# Substitutions in a nanobody against a DUF190 domain protein

The target was a DUF190 domain-containing protein from Streptomyces.

Target sequence: MSWTTVPALRLTVLVADTDRRHHHPLCSEIVRRAHAAGLAGASVFHGVEGFGAGRTVHTTRLVSMADDLPVMVVVVDSAERIHAFLPQLEELDVEGPVTLEPVQEVRFTASGGTTP

Starting nanobody sequence, with both chains numbered sequentially: QVQLQESGGGLVQAGGSLRLSCAASGNISNIVLEGWYRQAPGKERELVASILFGTRLTYADSVKGRFTISRDNAKNTVYLQMNSLKPEDTAVYYCAALKTSSGGGPGVLYGLKYYWGQGTQVTVSS

The two are predicted to dock like this:
């Protein structure tokens, strides 16, 4: 078993769980578009507490503050695919924050083998 | 807002070269990504080349080695040098700039807003 690293970008998008587009949660719409665009994957993480630009803390610990919870969508892919995808985030009116972070993606290969 | 003005498109024979220019004016602060996209008839708009944070260059696989993106900071102008042109490069080429709201810090983007030029036609005859 051997491994190499390849350069990639980590795209992270923070939205509220109450954000909706086209009759769906915004986080779900981002995933659907990432899948349709052929990105390597997208993962959604639902937060239980946080605050954004409005500075009001939202938390599941208080019923009156359990809306607008933070949701994080994470995609790791090549810079080419991430950059080609960014206009769709603007089209969905994603206000942010969005982060782009250079990373090294570890690829594991069997001895003597390659993947296509 | 930001205004983008493209120039340099036209008709060229296969194997030829063109240089596209995109001059930016208006409120150009907080532009984090600049680049070129293209759209052929019946196809979706696709990335050609981009500059992220002024330093990180990305090219579509189909244009690597033939196209070069560059920027003249003094003129606020982004260039696309297109060499060894092929008929499949025929498309409308759009300059794009991605702005973010101020206050996010390095690598943090708020309120993404794309600005697009009107497009310039590039036609490569065989």
């Amino acid at each position: 078993m051997s491994w190499t690293t390849v350069p990639a970008l980590r795209l992270t998008v923070l939205v509220a769980d109450t954000d909706r587009r086209h009759h769906h949660p915004l986080c779900s719409e981002i995933v659907r578009r990432a899948h349709a665009a052929g990105l390597a994957g997208a993962s959604v993480f639902h937060g239980v507490e946080g605050f954004g630009a409005g500075r009001t803390v939202h938390t599941t610990r208080l019923v009156s503050m359990a809306d607008d919870l933070p949701v994080m969508v994470v995609v790791v892919d090549s810079a080419e695919r991430i950059h080609a995808f960014l206009p769709q985030l603007e089209e969905l009116d994603v206000e942010g924050p969005v982060t782009l972070e250079p990373v090294q993606e570890v690829r594991f290969t069997a001895s003597g083998g390659t993947t296509p | 807002q930001v205004q983008l003005q493209e120039s340099g498109g036209g008709l060229v024979q296969a194997g030829g070269s063109l240089r596209l220019s995109c001059a930016a004016s208006g409120n150009i602060s907080n532009i984090v990504l600049e680049g070129w996209y293209r759209q052929a008839p019946g196809k979706e708009r696709e990335l050609v080349a981009s500059i992220l944070f002024g330093t990180r260059l990305t090219y579509a696989d189909s244009v690597k080695g033939r196209f070069t993106i560059s920027r003249d900071n003094a003129k606020n102008t982004v260039y696309l040098q297109m060499n060894s042109l092929k008929p499949e490069d025929t498309a409308v080429y759009y300059c794009a700039a991605l702005k973010t709201s101020s206050g996010g810090g390095p690598g943090v983007l708020y309120g993404l807003k794309y600005y697009w030029g009107q497009g310039t036609q590039v036609t490569v005859s065989s």

All structures and outcomes here were predicted, and none was measured.

## Step 1: Thr58 to Trp, Tyr110 to Ala

The binder's Thr58, in CDR2, lay against the target's helical residues Ala79 and Glu80, while Tyr110, in CDR3, covered the target loop at Gly96 and Pro97. With Trp58 and Ala110, the variant came out behind the starting design in the prediction. It could not be placed reliably on the target, so crowding by tryptophan and loss of the tyrosine ring were only possible explanations.

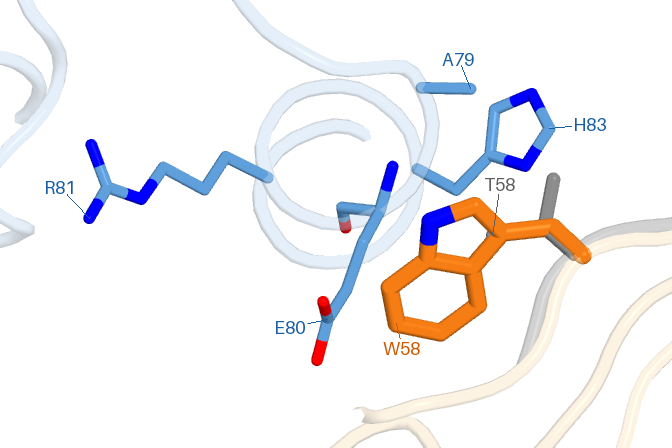
Thr58 to Trp laid onto the earlier pose, with the old side chain gray, the new one orange, and target Ala79, Glu80, Arg81 and His83 blue. In every panel, a dashed line is a polar contact in that particular model; the discussion ignores those that don't recur across predictions.

## Step 2: Thr58 to Tyr, Tyr110 to Val

The starting sequence remained the working design, and the same helix and loop contacts were changed to tyrosine and valine. This pair also fell behind, without a trustworthy pose. Again one position gained a ring as the other lost one, and their effects could not be separated.

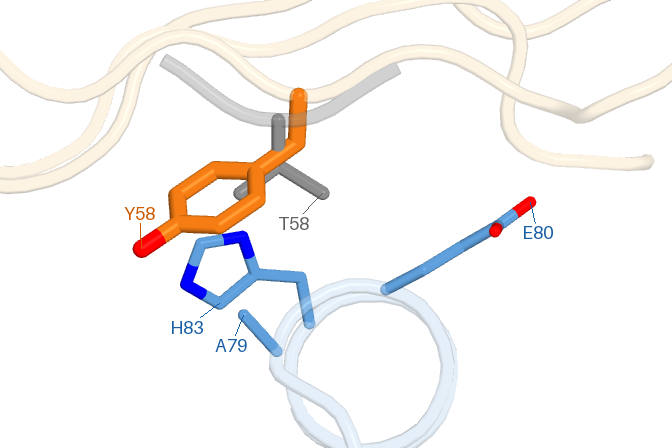
Thr58 to Tyr beside target Ala79, Glu80 and His83.

## Step 3: Leu33 to Val, Gly107 to His

Leu33, in CDR1, rested on target His83, and Gly107, in CDR3, only grazed the target strand from Val98 to Leu100. The prediction put the variant behind. Its placement was uncertain, although a shorter valine may have failed to reach His83.

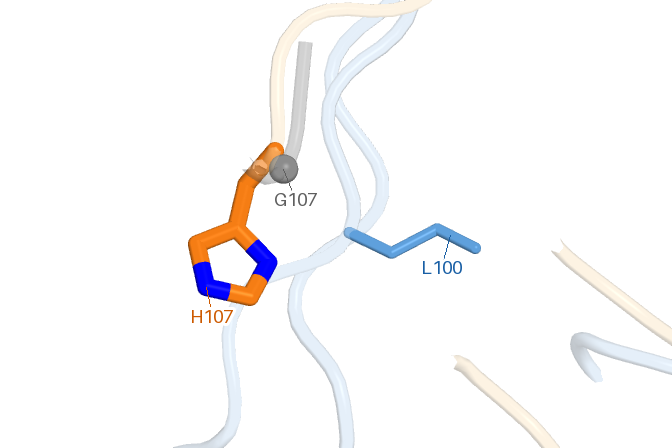
Gly107 to His near target Leu100.

## Step 4: Thr58 to Ile, Gly107 to Pro

These substitutions replaced the threonine beside target Ala79 and Glu80 and the glycine skirting the target strand. The variant came out behind, with no dependable pose to inspect. Proline lacks a backbone NH and might have hindered strand pairing, but the bulkier, nonpolar isoleucine could equally have been responsible.

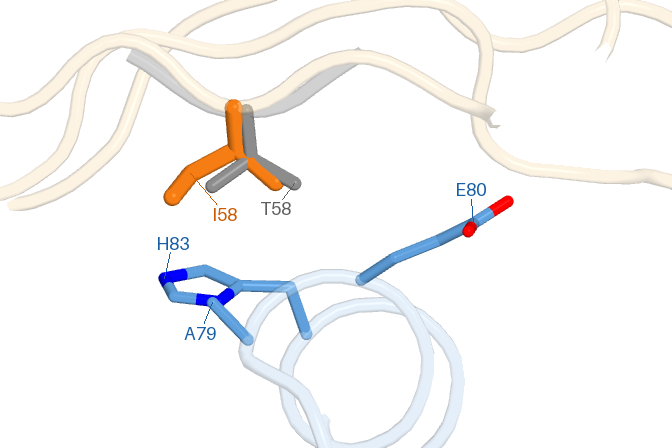
Thr58 to Ile beside target Ala79, Glu80 and His83.

## Step 5: Gly107 to Tyr, Tyr114 to Phe

Gly107 had little contact with the target strand, whereas Tyr114, also in CDR3, sat against target helix residues Leu86, Pro87 and Glu90. The variant came out far ahead in the prediction and became the working design.

Tyr107 formed a backbone-to-backbone hydrogen bond with target Leu100 and leaned on Pro102. Phe114 kept the helix contacts, and its backbone hydrogen-bonded to Glu90. In the binder's framework, Leu47 and Ala60 gained contact with target His83 and Glu80, respectively. Better seating along strand and helix probably helped, but neither substitution could be credited alone.

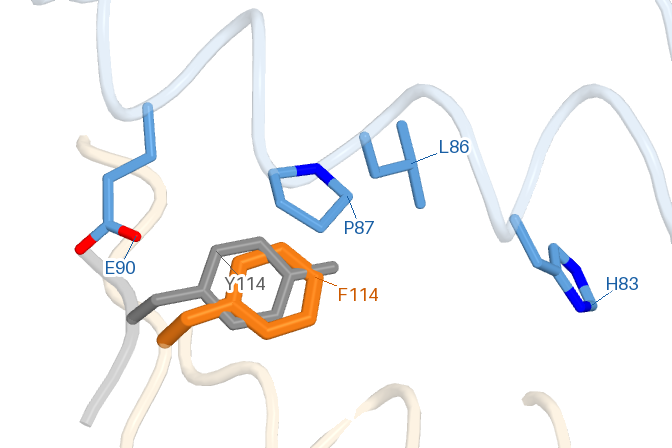
Tyr114 to Phe among target His83, Leu86, Pro87 and Glu90.

## Step 6: Ser50 to Tyr, Phe114 to Leu

Ser50, in CDR2, hydrogen-bonded to target His83, and Phe114 covered target Leu86, Pro87 and Glu90. Replacing both left the variant far behind the working design. No reliable pose emerged; tyrosine may have been too large for the serine's space, or leucine a poor substitute for a flat ring.

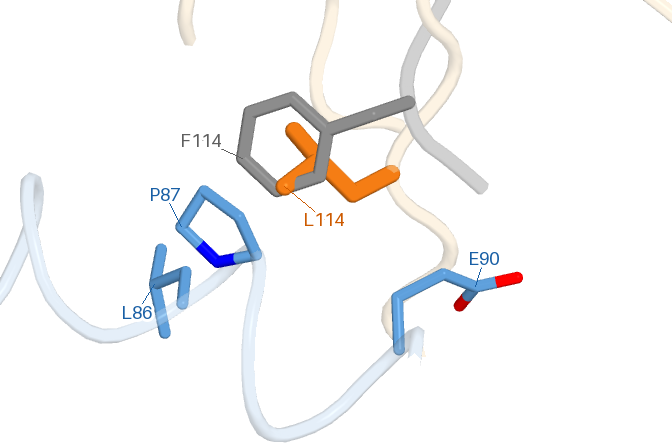
Phe114 to Leu beside target Leu86, Pro87 and Glu90.

## Step 7: Phe53 to Gly, Val108 to Thr

Phe53, in CDR2, merely brushed target Leu100, while Val108, in CDR3, touched target Thr99. This variant came out ahead, and both substitutions were carried forward.

Gly53 made no lasting contact, and Thr108 stayed against Thr99. Binder Tyr110 lost target Gly96, and binder Leu112 lost target Leu89, so the contacts did not explain the gain. Removing poorly buried hydrophobic surface was one possibility.

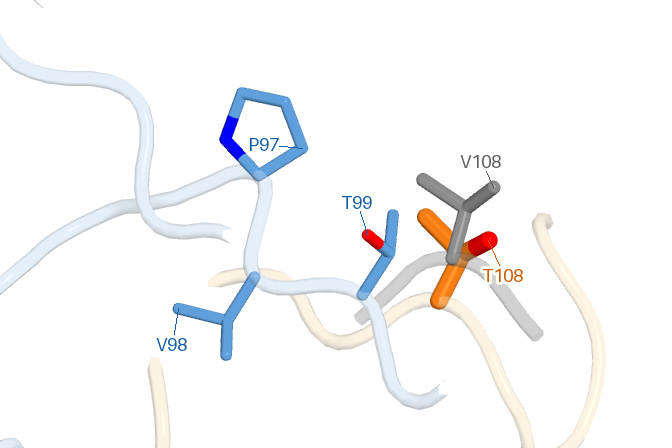
Val108 to Thr alongside target Pro97, Val98 and Thr99.

## Step 8: Leu33 to Val

The leucine resting on target His83 was now shortened on its own. In the prediction, the variant finished far behind. Val33 had no steady contact with the target, although binder Leu109 and Leu112 picked up target Leu100 and Leu89, respectively. Leucine's reach to His83 seemed important, consistent with step 3.

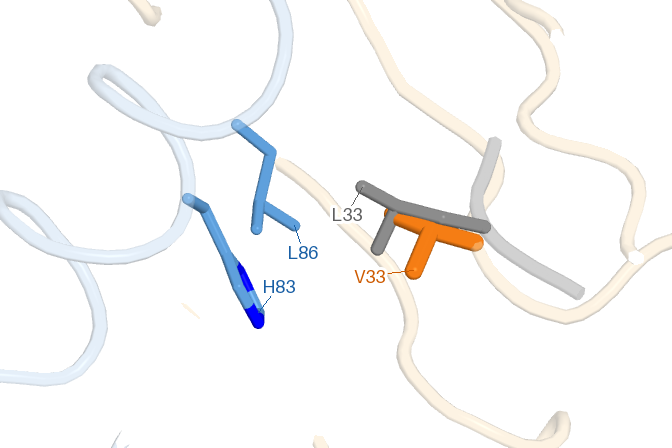
Leu33 to Val near target His83 and Leu86.

## Step 9: Leu52 to Tyr, Gly103 to Gln

Leu52, in CDR2, by now lay against target Leu100, and Gly103, in CDR3, had no regular partner. The variant came out about level, and the working design stayed unchanged. Tyr52 still touched Leu100, Gln103 found no partner, and binder Leu109 lost its packing against target Val98. The added bulk apparently offered no net benefit.

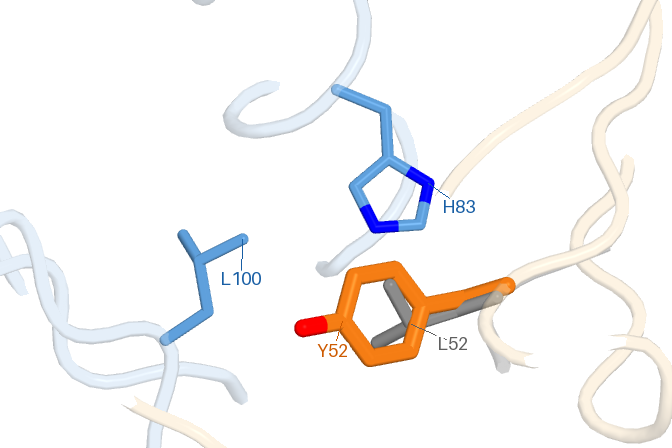
Leu52 to Tyr near target His83 and Leu100.

## Step 10: Thr100 to Val, Tyr107 to Gly

The binder's Thr100, in CDR3, made no consistent contact, while Tyr107 bonded to the backbone of target Leu100 and lay across Leu100 and Pro102. This pair came out behind. Val100 remained unengaged, and Gly107 kept the backbone bond but lost the packing. That suggested a role for the ring, though an effect of Val100 could not be excluded.

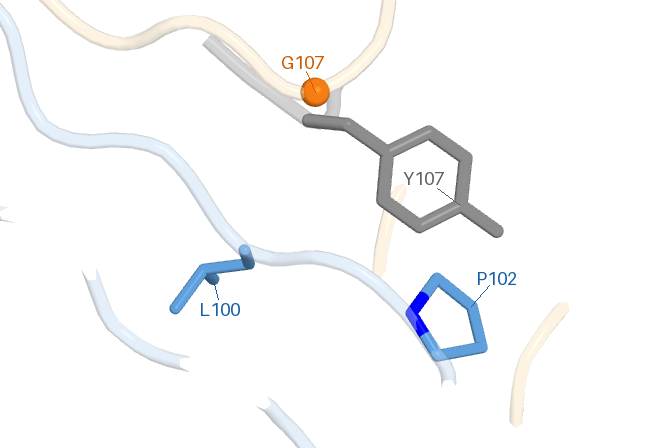
Tyr107 to Gly beside target Leu100 and Pro102.

## Step 11: Ser101 to Lys

Ser101, in CDR3, had no stable contact with the target. With lysine there, the variant moved ahead in the prediction and became the working design. Lys101 formed a salt bridge with Glu95 in the target loop, and binder Leu112 gained contact with target Leu86. The long, positive side chain probably helped by reaching a carboxylate that serine could not.

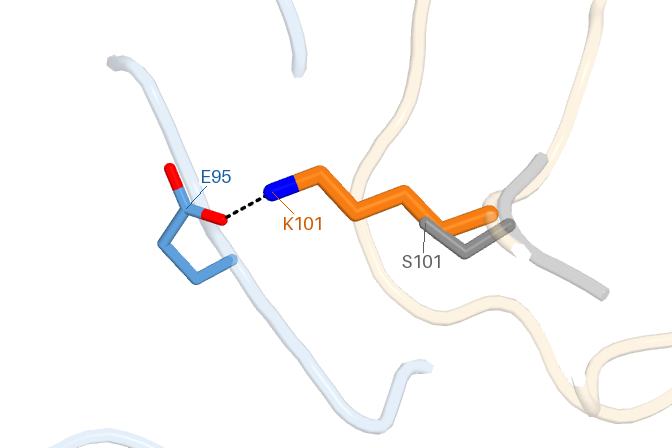
Ser101 to Lys with target Glu95.

## Step 12: Leu109 to Ile, Phe114 to Trp

Leu109, in CDR3, met target Val98 through both backbone pairing and packing, and Phe114 lay on target Leu86, Pro87 and Glu90. The prediction placed this variant far behind.

Ile109 kept the backbone bond but lost the packing, Trp114 retained the helix contacts, and binder Leu112 shifted from target Leu86 to Leu89. Either isoleucine's branching near the backbone or tryptophan's bulk may have disturbed a close fit.

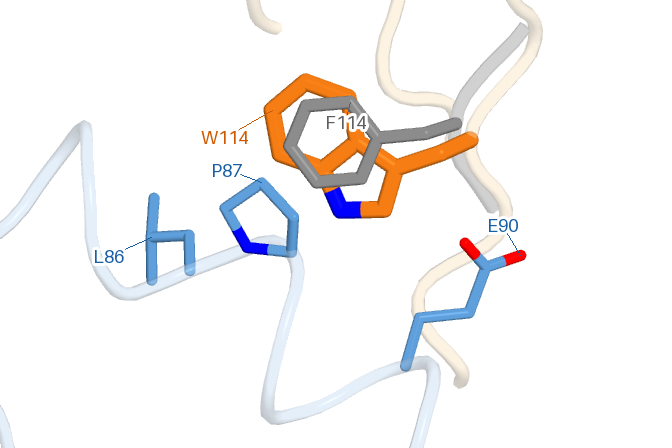
Phe114 to Trp against target Leu86, Pro87 and Glu90.

## Step 13: Thr58 to Leu

Thr58, still against target Ala79 and Glu80, was changed alone. The variant came out behind. Leu58 kept those contacts and reached target His83, but binder Leu47 and Ser50 lost their interactions with that histidine, and binder Leu52 lost target Leu100. A larger residue apparently displaced useful neighbors, a reading compatible with the earlier Trp, Tyr and Ile variants.

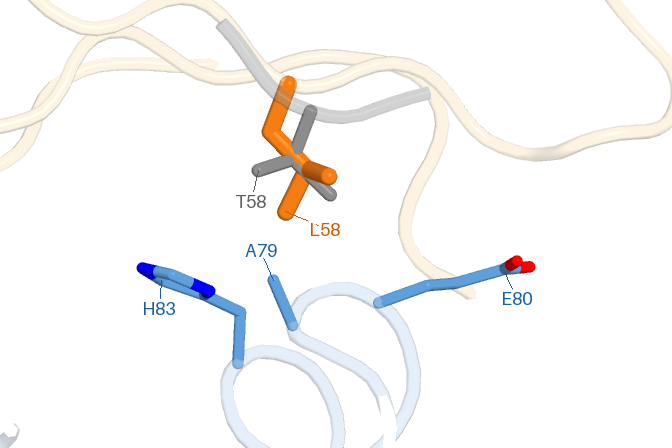
Thr58 to Leu beside target Ala79, Glu80 and His83.

## Step 14: Leu52 to Ile, Leu112 to Lys

Leu52 touched target Leu100, while Leu112, in CDR3, nestled among target Leu86, Glu90 and Val98. The variant landed far behind and could not be positioned with confidence. Burying a charge between helix and strand was a plausible cost, although Ile52 may have contributed.

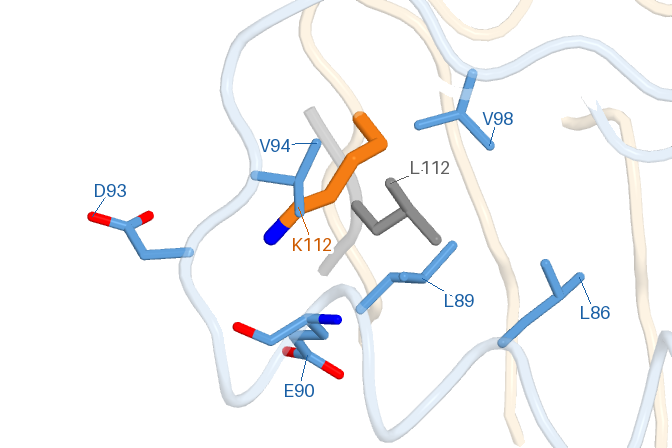
Leu112 to Lys among target Leu86, Leu89, Glu90, Asp93, Val94 and Val98.

## Step 15: Tyr110 to Met, Gly111 to Ser

Tyr110 rested on target Pro97, and its neighbor Gly111 paired with the backbone of target Glu95. Together, the substitutions came out far behind in the prediction.

Both interactions survived, and Ser111 added a hydrogen bond to the Glu95 backbone, while binder Leu112 lost target Leu86. These modest changes hardly explained so large a drop. The ring's fit against proline or glycine's backbone freedom may have mattered.

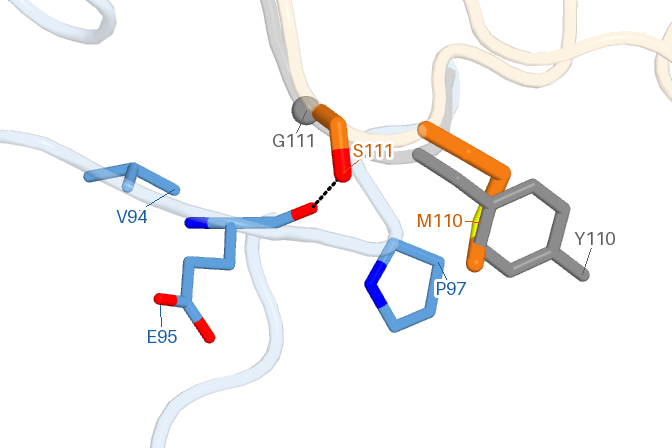
Tyr110 to Met and Gly111 to Ser near target Val94, Glu95 and Pro97.

## Step 16: Leu109 to Ala, Gly111 to Lys

Leu109 and Gly111 made backbone hydrogen bonds to target Val98 and Glu95, respectively, with the leucine also resting against Val98. This variant fell far behind.

The pose shifted. Lys111 formed salt bridges with target Asp93 and Glu95, but Ala109 only skimmed target Ala53. Binder Tyr107 left target Leu100 and Pro102 for Leu14 and Ala16, and binder Pro106 paired with target Gly52. The salt bridges apparently did not compensate for losing the original strand pairing.

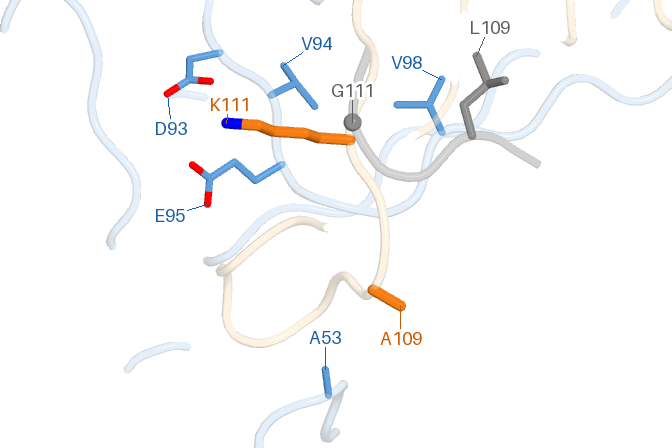
Leu109 to Ala and Gly111 to Lys with target Ala53, Asp93, Val94, Glu95 and Val98.

## Step 17: Arg56 to Trp, Tyr110 to Gln

Arg56, in CDR2, lay against target Pro102, and Tyr110 against target Pro97. The variant came out far behind the working design. Trp56 kept Pro102 and added target Leu9, whereas Gln110 made only glancing contact with target Glu95 and Pro97. Every variant lacking Tyr110 had fallen behind, suggesting that its ring mattered, though it was never changed alone.

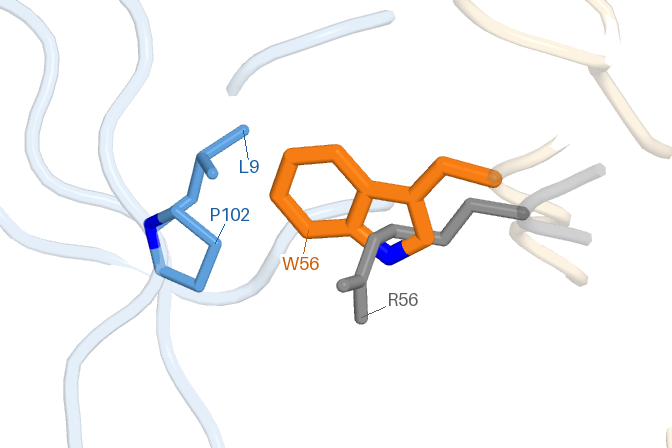
Arg56 to Trp near target Leu9 and Pro102.

## The final design

The best design was the one from step 11, carrying Phe53 to Gly, Ser101 to Lys, Gly107 to Tyr, Val108 to Thr and Tyr114 to Phe. It came out far ahead of the start in the prediction, with moderate confidence in its modelled interface.

Final sequence: QVQLQESGGGLVQAGGSLRLSCAASGNISNIVLEGWYRQAPGKERELVASILGGTRLTYADSVKGRFTISRDNAKNTVYLQMNSLKPEDTAVYYCAALKTKSGGGPYTLYGLKFYWGQGTQVTVSS

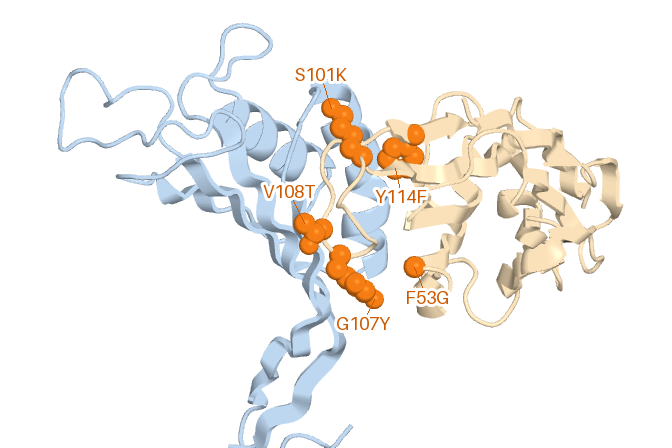
The final complex, with the target pale blue, the binder pale orange and the side chains that differ from the start as orange spheres.

## What this target wanted from a binder

The predictions favored a CDR3 running along the target's strand and adjoining loop, with the backbones of binder residues 107, 109 and 111 bonded to target Leu100, Val98 and Glu95. The preferred side chains were tyrosines at 107 and 110 against target prolines, leucine at 109, glycine at 111, and a lysine at 101 reaching target Glu95.

On the target helix, the favored design surrounded His83 with binder Leu33, Tyr37, Leu47 and Ser50, leaving a small threonine at 58. Hydrophobic Leu112, Phe114 and Trp116 covered the target's Leu86 and Pro87 patch, while binder Lys113 formed a salt bridge with target Glu90.

Single substitutions argued against shortening Leu33 or enlarging Thr58. Paired ones argued, less directly, against removing the ring at 110, enlarging Ser50 or Gly111, charging position 112, or reshaping Leu109 and Phe114. The predictions did not favor new contacts that came at the expense of the strand pairing or the cluster around target His83.